The target is a DUF302 domain-containing protein from Arcobacteraceae.

Target sequence: MKYQLTTNKSFDETYEALQESIVKNKFGLQHTHNVHEKLKAKDVELGRRCLILDICQPYIAKEILDIDPSVSSVLPCSISLYEDEGKTNICVVKPSFLFPQLNEKLKPLMQRVEKTIFKIIDEAAA

Starting antibody Fv, with heavy (H:) and light (L:) chains each numbered sequentially: VH: EVQLVESGGVLVKPGGSLKLSCAASGFTLSSYRMSWVRQTPEKRLEWVATIGRFKNKAYYTDDVKGRFTVSRDNARNNLFLQMSHLRSEDTGIYYCSREDEELNLDFWGRGTTLTVSS VL: DIQMTQSPTSLSVSVGETVTITCRISENFGNQLAWYQQKEGKSPQLLVYAASNLADGVPSRFSGSGSGTQYSLKINSLQSEDFGNYYCQHYNFAGSTFGGGTKVEIK

Structure prediction before any mutation:
Amino acid sequence: MKYQLTTNKSFDETYEALQESIVKNKFGLQHTHNVHEKLKAKDVELGRRCLILDICQPYIAKEILDIDPSVSSVLPCSISLYEDEGKTNICVVKPSFLFPQLNEKLKPLMQRVEKTIFKIIDEAAA
Amino acid sequence: EVQLVESGGVLVKPGGSLKLSCAASGFTLSSYRMSWVRQTPEKRLEWVATIGRFKNKAYYTDDVKGRFTVSRDNARNNLFLQMSHLRSEDTGIYYCSREDEELNLDFWGRGTTLTVSS
Amino acid sequence: DIQMTQSPTSLSVSVGETVTITCRISENFGNQLAWYQQKEGKSPQLLVYAASNLADGVPSRFSGSGSGTQYSLKINSLQSEDFGNYYCQHYNFAGSTFGGGTKVEIK
Repeated sequence: MKYQLTTNKSFDETYEALQESIVKNKFGLQHTHNVHEKLKAKDVELGRRCLILDICQPYIAKEILDIDPSVSSVLPCSISLYEDEGKTNICVVKPSFLFPQLNEKLKPLMQRVEKTIFKIIDEAAA
Repeated sequence: EVQLVESGGVLVKPGGSLKLSCAASGFTLSSYRMSWVRQTPEKRLEWVATIGRFKNKAYYTDDVKGRFTVSRDNARNNLFLQMSHLRSEDTGIYYCSREDEELNLDFWGRGTTLTVSS
Repeated sequence: DIQMTQSPTSLSVSVGETVTITCRISENFGNQLAWYQQKEGKSPQLLVYAASNLADGVPSRFSGSGSGTQYSLKINSLQSEDFGNYYCQHYNFAGSTFGGGTKVEIK
């Protein structure tokens, strides 16, 4: 269901490595959500750093939405970066698990796409 | 009050070497990605180099790879651009600039002028 | 390998006119496009980031738009302090590319 790695790199170094790997693999970083800071601004302490990176490849996104526009409800793909018990973790829900739940026609495309997303995560964690 | 002050630009003969400096104040240099951008006599802007926060990871435009090295001294809050094998097309105003969290060049120095001429 | 084409190269305009500057990019996988203003004798200053967000202190007569490979900066009712050079920039974590610039001068 999910693809997850723990890295020996610091949180900040891992975030920079993710940004570098996204560019290297021809994906775009659309937005980074700083969950910890957004909650803190509303006086809610999360107790850990947590970022959500929304990534997209526009041609893949078009291919998905041409098959089924309702899949926009789960786009773009999100990579989670978070601290847990003093370690930095990277996680994504496997596209080949998630997207076929909405439309089974997407399975072959997502099996190809997730290989690149796993490569992005593997490179950031190395 | 963030300030960036470039220095070291002079007249240099082709093939020569030069080191530019950028003194940073009002912020901790090691906390930011830092860039060098040059402006040609024709008023074009050209990105030259960026240095990351970790392990001196650096990125260069293709034109300067192998000739230029960006570096920093975090203890002194200084950024450097070491240049060698200078060419006439390296002539211009060299700015140092800070990247914000969204990679925007949010603060620029006033520039230092390099002239490469016989 | 980003190729950028910025047009026009120059404009002669009167105060009060509307100006549109365009930037075309060979490829873009994100929305990381910025616009800069440079007044005579000064350093460039950020106007617009992420294609359409105004930087702090930038007047609302400036607006950015576009997506994919084509982007525009619009100046509604140009003021005398708006003369100068304008540059688009594509940026990512590994580097950036600037457009060739547009000189906006008084008629």

Every structure and binding change here comes from a prediction model's assessment of the interface, and nothing was measured at the bench.

We begin with H:N104G, which removes the side chain of a CDR-H3 asparagine that has no steady contact with the target. Predicted affinity falls sharply. The model can no longer place the antibody with confidence, and the contacts don't explain why. Glycine may loosen the loop, but that is a guess. The starting design remains our baseline.

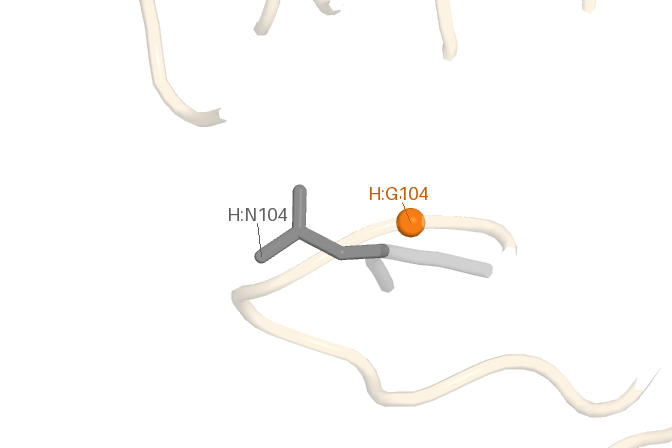
H:N104G, with no target residue near enough to draw; close-ups show the old side chain in gray, the new one in orange and any target residues in blue. Dashes in these pictures mark polar contacts in a single prediction; the discussion ignores those that don't recur across predictions.

Next is L:G95S, in CDR-L3, where the glycine makes no lasting contact with the target. The score is essentially level. Serine makes no such contact either, so the position seems to tolerate a small side chain without profiting from it. We keep the glycine.

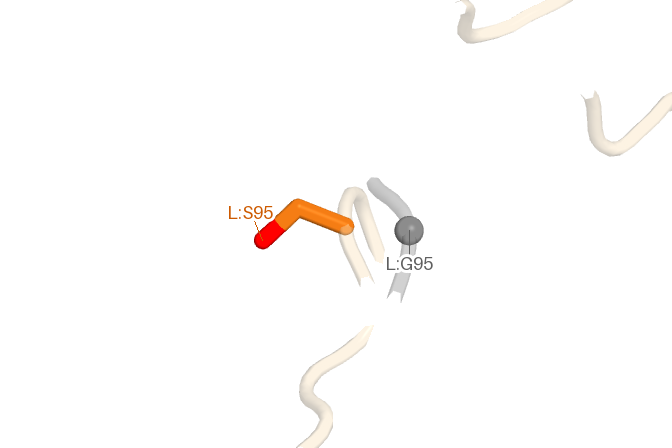
L:G95S, with no target residue within drawing range.

Now take two mutations together, L:F29V and L:F93L. In CDR-L1, L:F29 lies against target K26, P58 and Y59. In CDR-L3, L:F93 rests on E16, Q19 and E20 of a target helix. The pair is computed to be highly unfavorable, and no reliable complex emerges. Both replacements are still hydrophobic, but they probably cover less surface than the broad, flat rings did. We can't tell which loss matters more, and both phenylalanines stay.

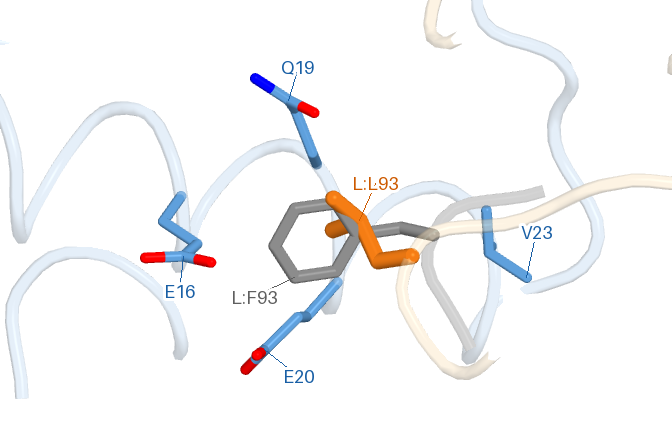
L:F93L beside target E16, Q19, E20 and V23.

H:E99I replaces a CDR-H3 glutamate that has no regular partner on the target. Predicted affinity rises, and this becomes the baseline. The isoleucine doesn't engage the target either, so we look to its surroundings. H:R33 now packs against target E16, forms a salt bridge with it and hydrogen bonds to target Q19, while L:F93 loses its packing on E16. Perhaps removing the glutamate frees that arginine, or simply takes negative charge away from an antibody facing an acidic helix.

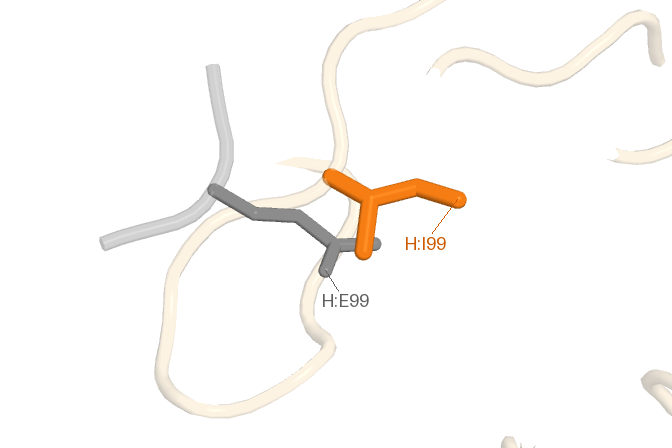
H:E99I, with no target residue close enough to show.

The next design combines H:Y59I, L:N92L and L:F93M. H:Y59, in CDR-H2, packs on target E20 and hydrogen bonds to it. L:N92 touches target V23, and L:F93 at this point covers target Q19, E20 and V23. The combination is far inferior by the score, and the model finds no convincing way to dock it. Losing two rings and a hydrogen bond along one helix is a plausible cause, though we can't divide the blame. The baseline is unchanged.

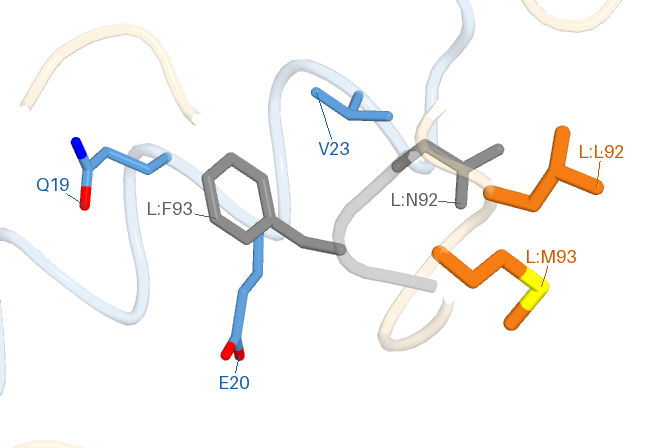
L:F93M and L:N92L alongside target Q19, E20 and V23.

With L:A94L, we enlarge a CDR-L3 alanine that has no steady hold on the target. The mutation is computed to be favorable, and we carry it forward. Leucine reaches target E20, V23 and K24. Remember that glutamate and lysine have nonpolar stems beneath their charged tips, and together with a valine these can make a good seat for a hydrophobic side chain. That added packing apparently outweighs the loss of the H:R33 salt bridge to target E16 and of an L:F29 contact with target Q57.

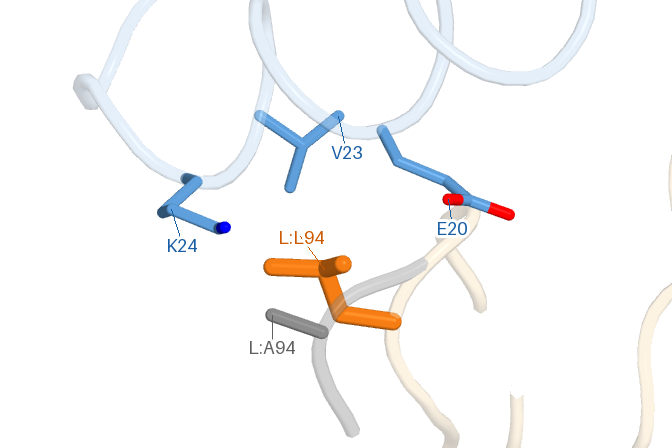
L:A94L with target E20, V23 and K24.

Then come H:G52A, H:E101N and L:Q32Y, all at once. H:G52 in CDR-H2 only grazes target E16, H:E101 in CDR-H3 has no stable contact, and L:Q32 in CDR-L1 just brushes target L29. This design is superior by the score, so all three enter the baseline.

The tyrosine hydrogen bonds to the backbone of target L29, in a strand. The alanine lightly touches target E16 and E20, and the asparagine has no steady partner. Around target E16, H:F54 gains a backbone hydrogen bond and H:K57 a salt bridge, while H:R33 stops packing there. The tyrosine's bond and the removal of another acid could both help, but this design doesn't separate them.

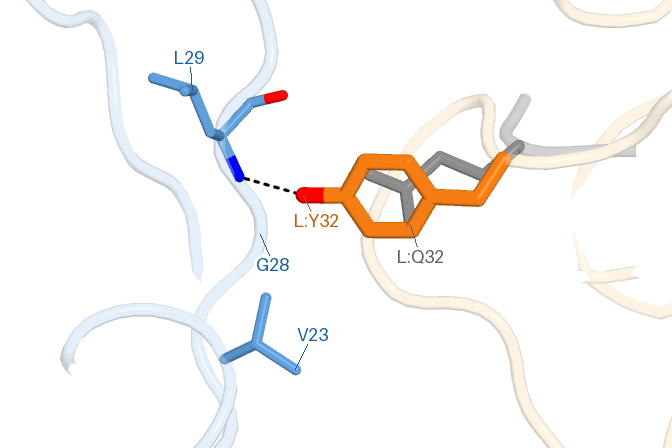
L:Q32Y with target V23, G28 and L29.

We return to H:N104G, this time paired with its neighbor H:L105F. Neither original residue is in steady contact with the target. Predicted affinity goes up, and the pair joins the baseline.

The new residues also stay off the target, so the effect looks indirect. H:N101 now packs on target Y15 and hydrogen bonds to target Q19, and L:F29 makes a backbone hydrogen bond to target Q30. In exchange, H:R33 lets go of target Q19, H:K57 of target E16 and L:F93 of target V23. CDR-H3 may have settled into a shape that presents H:N101 better. Notice that this same glycine was very unfavorable by the score in the starting design. Its effect seems to depend on context, whether that is the new phenylalanine or the mutations adopted in between.

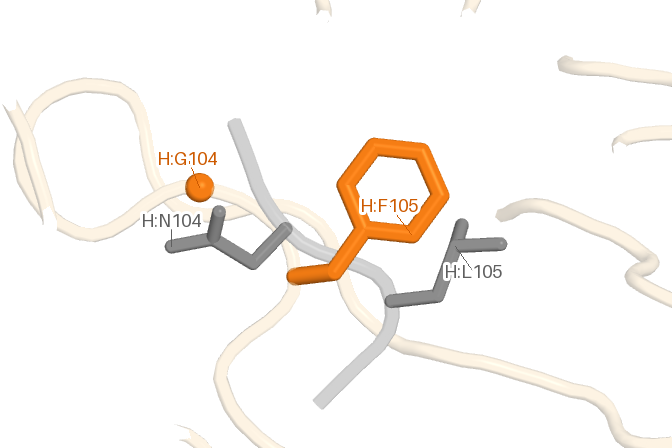
H:N104G and H:L105F, with no target residue near enough to appear.

H:Y59N changes only the tyrosine that hydrogen bonds to target E20. Predicted affinity drops steeply. Asparagine can donate a hydrogen bond too, but it is much shorter and hardly reaches E20. H:N101 also loses target Y15 and Q19, and L:F29 loses its bond to target Q30. The position seems to need both reach and a donor, which would also fit the earlier design with isoleucine here. The tyrosine stays.

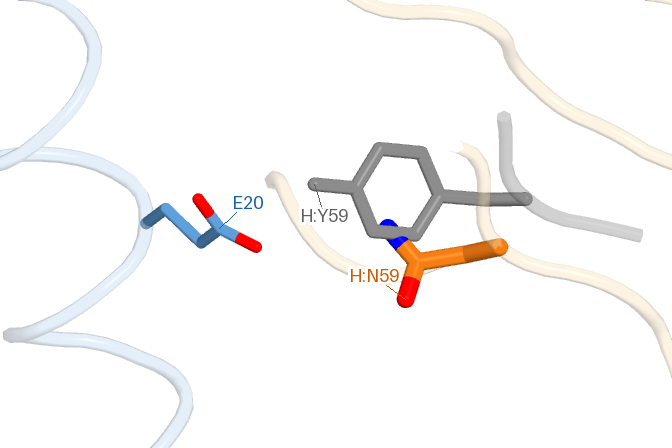
H:Y59N and target E20.

Consider H:R53D, H:K57N and L:L94V together. In CDR-H2, H:R53 packs on target D12, forms a salt bridge with it and makes a backbone hydrogen bond with target E16, while H:K57 pairs with target E20. L:L94 sits on target V23 and K24. The set is computed to be strongly unfavorable, leaving no trustworthy model of the complex. Two positive charges facing an acidic helix are gone, one of them reversed, and valine has less reach than leucine. Any of these could contribute, and we adopt none.

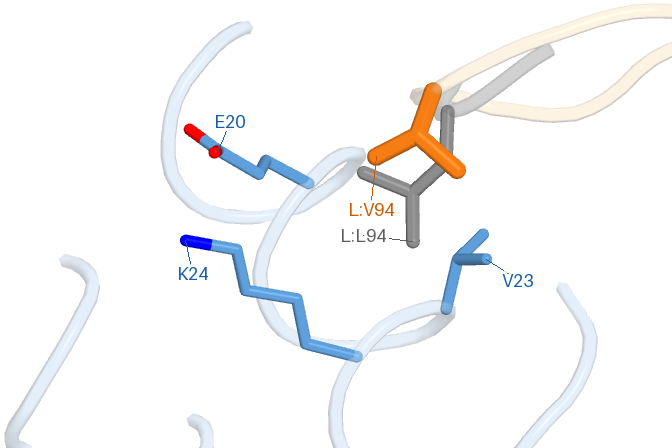
L:L94V, with the variant overlaid on the earlier design's pose, next to target E20, V23 and K24.

H:L29F in CDR-H1 and H:L103R in CDR-H3 replace two leucines with no consistent target contact. By the score, the result is inferior, so the baseline holds. Neither new side chain engages the target, yet H:N101 loses its hydrogen bond to target Q19, and L:N31 loses its bonds to the backbone of target L29 and Q30. One or both mutations may shift the loops, though the contacts don't show how.

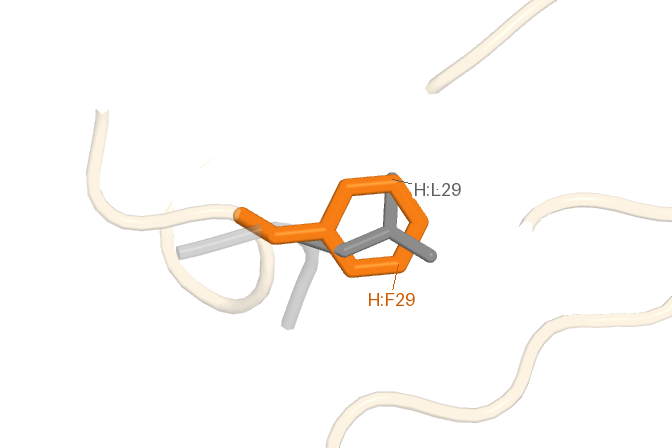
H:L29F, with no target residue in drawing range.

H:N101L alters the asparagine that packs on target Y15 and hydrogen bonds to target Q19. Predicted affinity falls, and we keep the asparagine. Leucine is similar in size and still packs on Y15, but it has no amide for Q19. The L:N31 bonds to the target strand disappear too, as does the H:R53 salt bridge with target D12. Salt bridges do form from H:R33 to target E16 and E20, and from H:K57 to E16, but they apparently don't compensate. A neutral polar group seems to suit this spot.

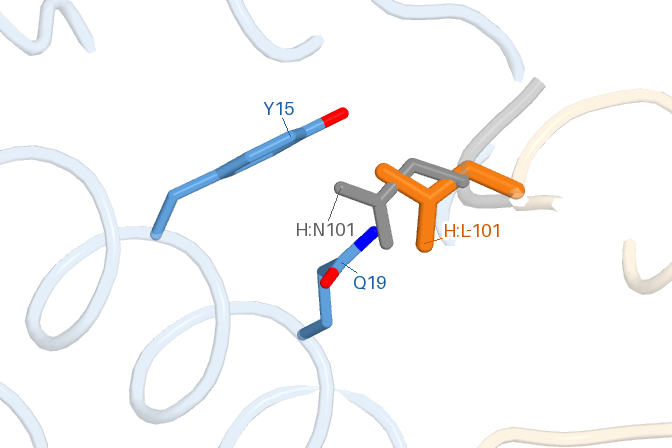
H:N101L with target Y15 and Q19.

Now we combine H:N101Y, L:G30L and L:F93R. H:N101 meets target Y15 and Q19, L:G30 in CDR-L1 skims target G28, L29 and Q30, and L:F93 lies on target E16, Q19 and E20. The design is markedly inferior by the score, with no dependable binding arrangement. Tyrosine and leucine may crowd places that held smaller residues. Arginine might look suited to the glutamates, but it gives up the phenyl ring's packing. The causes can't be untangled, and the baseline stands.

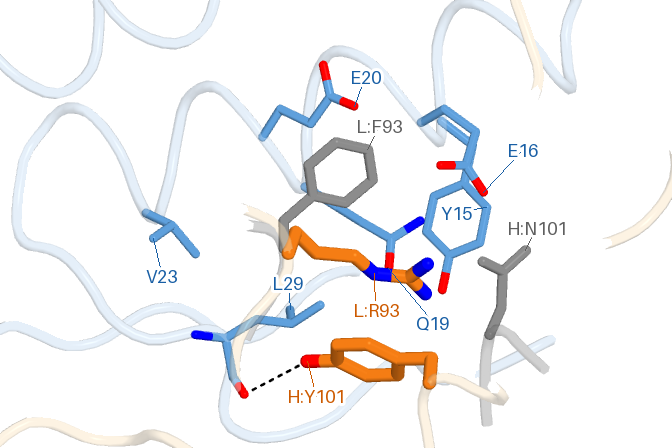
L:F93R and H:N101Y among target Y15, E16, Q19, E20, V23 and L29.

L:Y32I replaces a tyrosine that by now packs on target V23, G28 and L29 as well as hydrogen bonding to the L29 backbone. The change is computed to be unfavorable, and the tyrosine is retained. Isoleucine makes no steady contact, H:N101 loses target Y15 and Q19, and L:F29 comes away from target K26. Like the original glutamine, isoleucine probably can't bridge helix and strand as a long ring with a hydroxyl tip can.

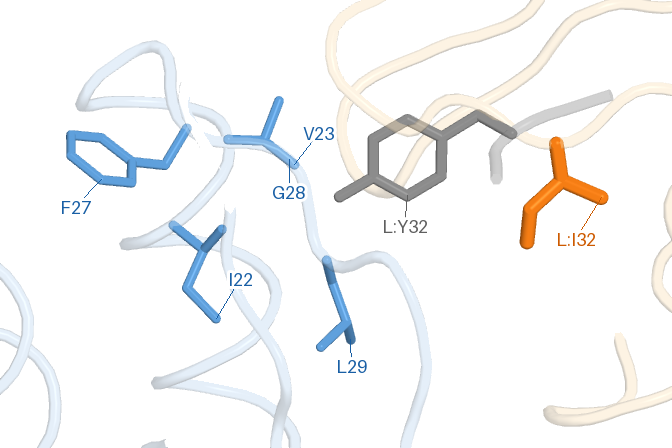
L:Y32I with target I22, V23, F27, G28 and L29.

The best design overall is therefore the baseline reached with H:N104G and H:L105F, which also carries H:G52A, H:E99I, H:E101N, L:Q32Y and L:A94L. Its predicted affinity is far above that of the start, and its interface is modelled with confidence.

Its sequence: VH: EVQLVESGGVLVKPGGSLKLSCAASGFTLSSYRMSWVRQTPEKRLEWVATIARFKNKAYYTDDVKGRFTVSRDNARNNLFLQMSHLRSEDTGIYYCSRIDNELGFDFWGRGTTLTVSS VL: DIQMTQSPTSLSVSVGETVTITCRISENFGNYLAWYQQKEGKSPQLLVYAASNLADGVPSRFSGSGSGTQYSLKINSLQSEDFGNYYCQHYNFLGSTFGGGTKVEIK

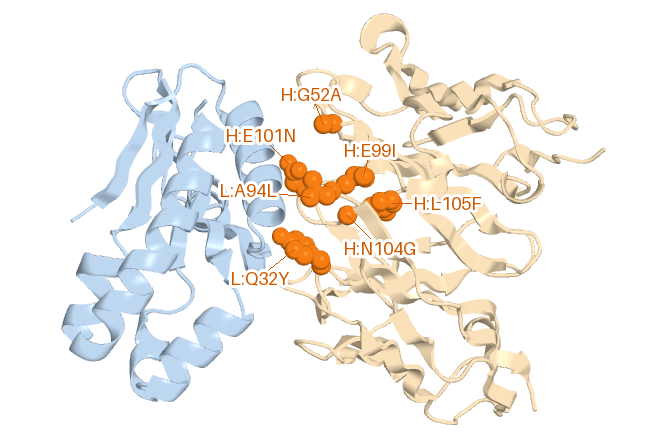
The whole final complex, with the target in pale blue, the binder in pale orange and side chains that differ from the start as orange spheres.

So what does this target want? Along its acidic helix, the predictions favor positive side chains, with H:R53 at target D12, H:K55 at E13 and H:K57 at E20, and the ring of H:F54 lying across target D12, E13 and E16. They favor a long hydrogen bond donor, H:Y59, at target E20, and a small neutral amide, H:N101, at target Y15 and Q19. Further along the helix they favor packing, with L:F93 over target E16, Q19 and E20, L:N92 against V23, and L:L94 on V23 and K24.

At the strand, the predictions favor hydrogen bonds to the backbone of target L29 and Q30, supplied by L:Y32 and L:N31, while L:F29 covers target K26, P58 and Y59. Support for the particular side chain is clearest at H:Y59, H:N101, L:Y32 and L:L94, where single mutations were compared.

The predictions argue against trading the contacting rings for smaller side chains, bringing negative charge toward the helix, or giving up well-placed hydrogen bonds for extra salt bridges. They also call for care with loop residues that never touch the target, because changes there can move predicted affinity in either direction.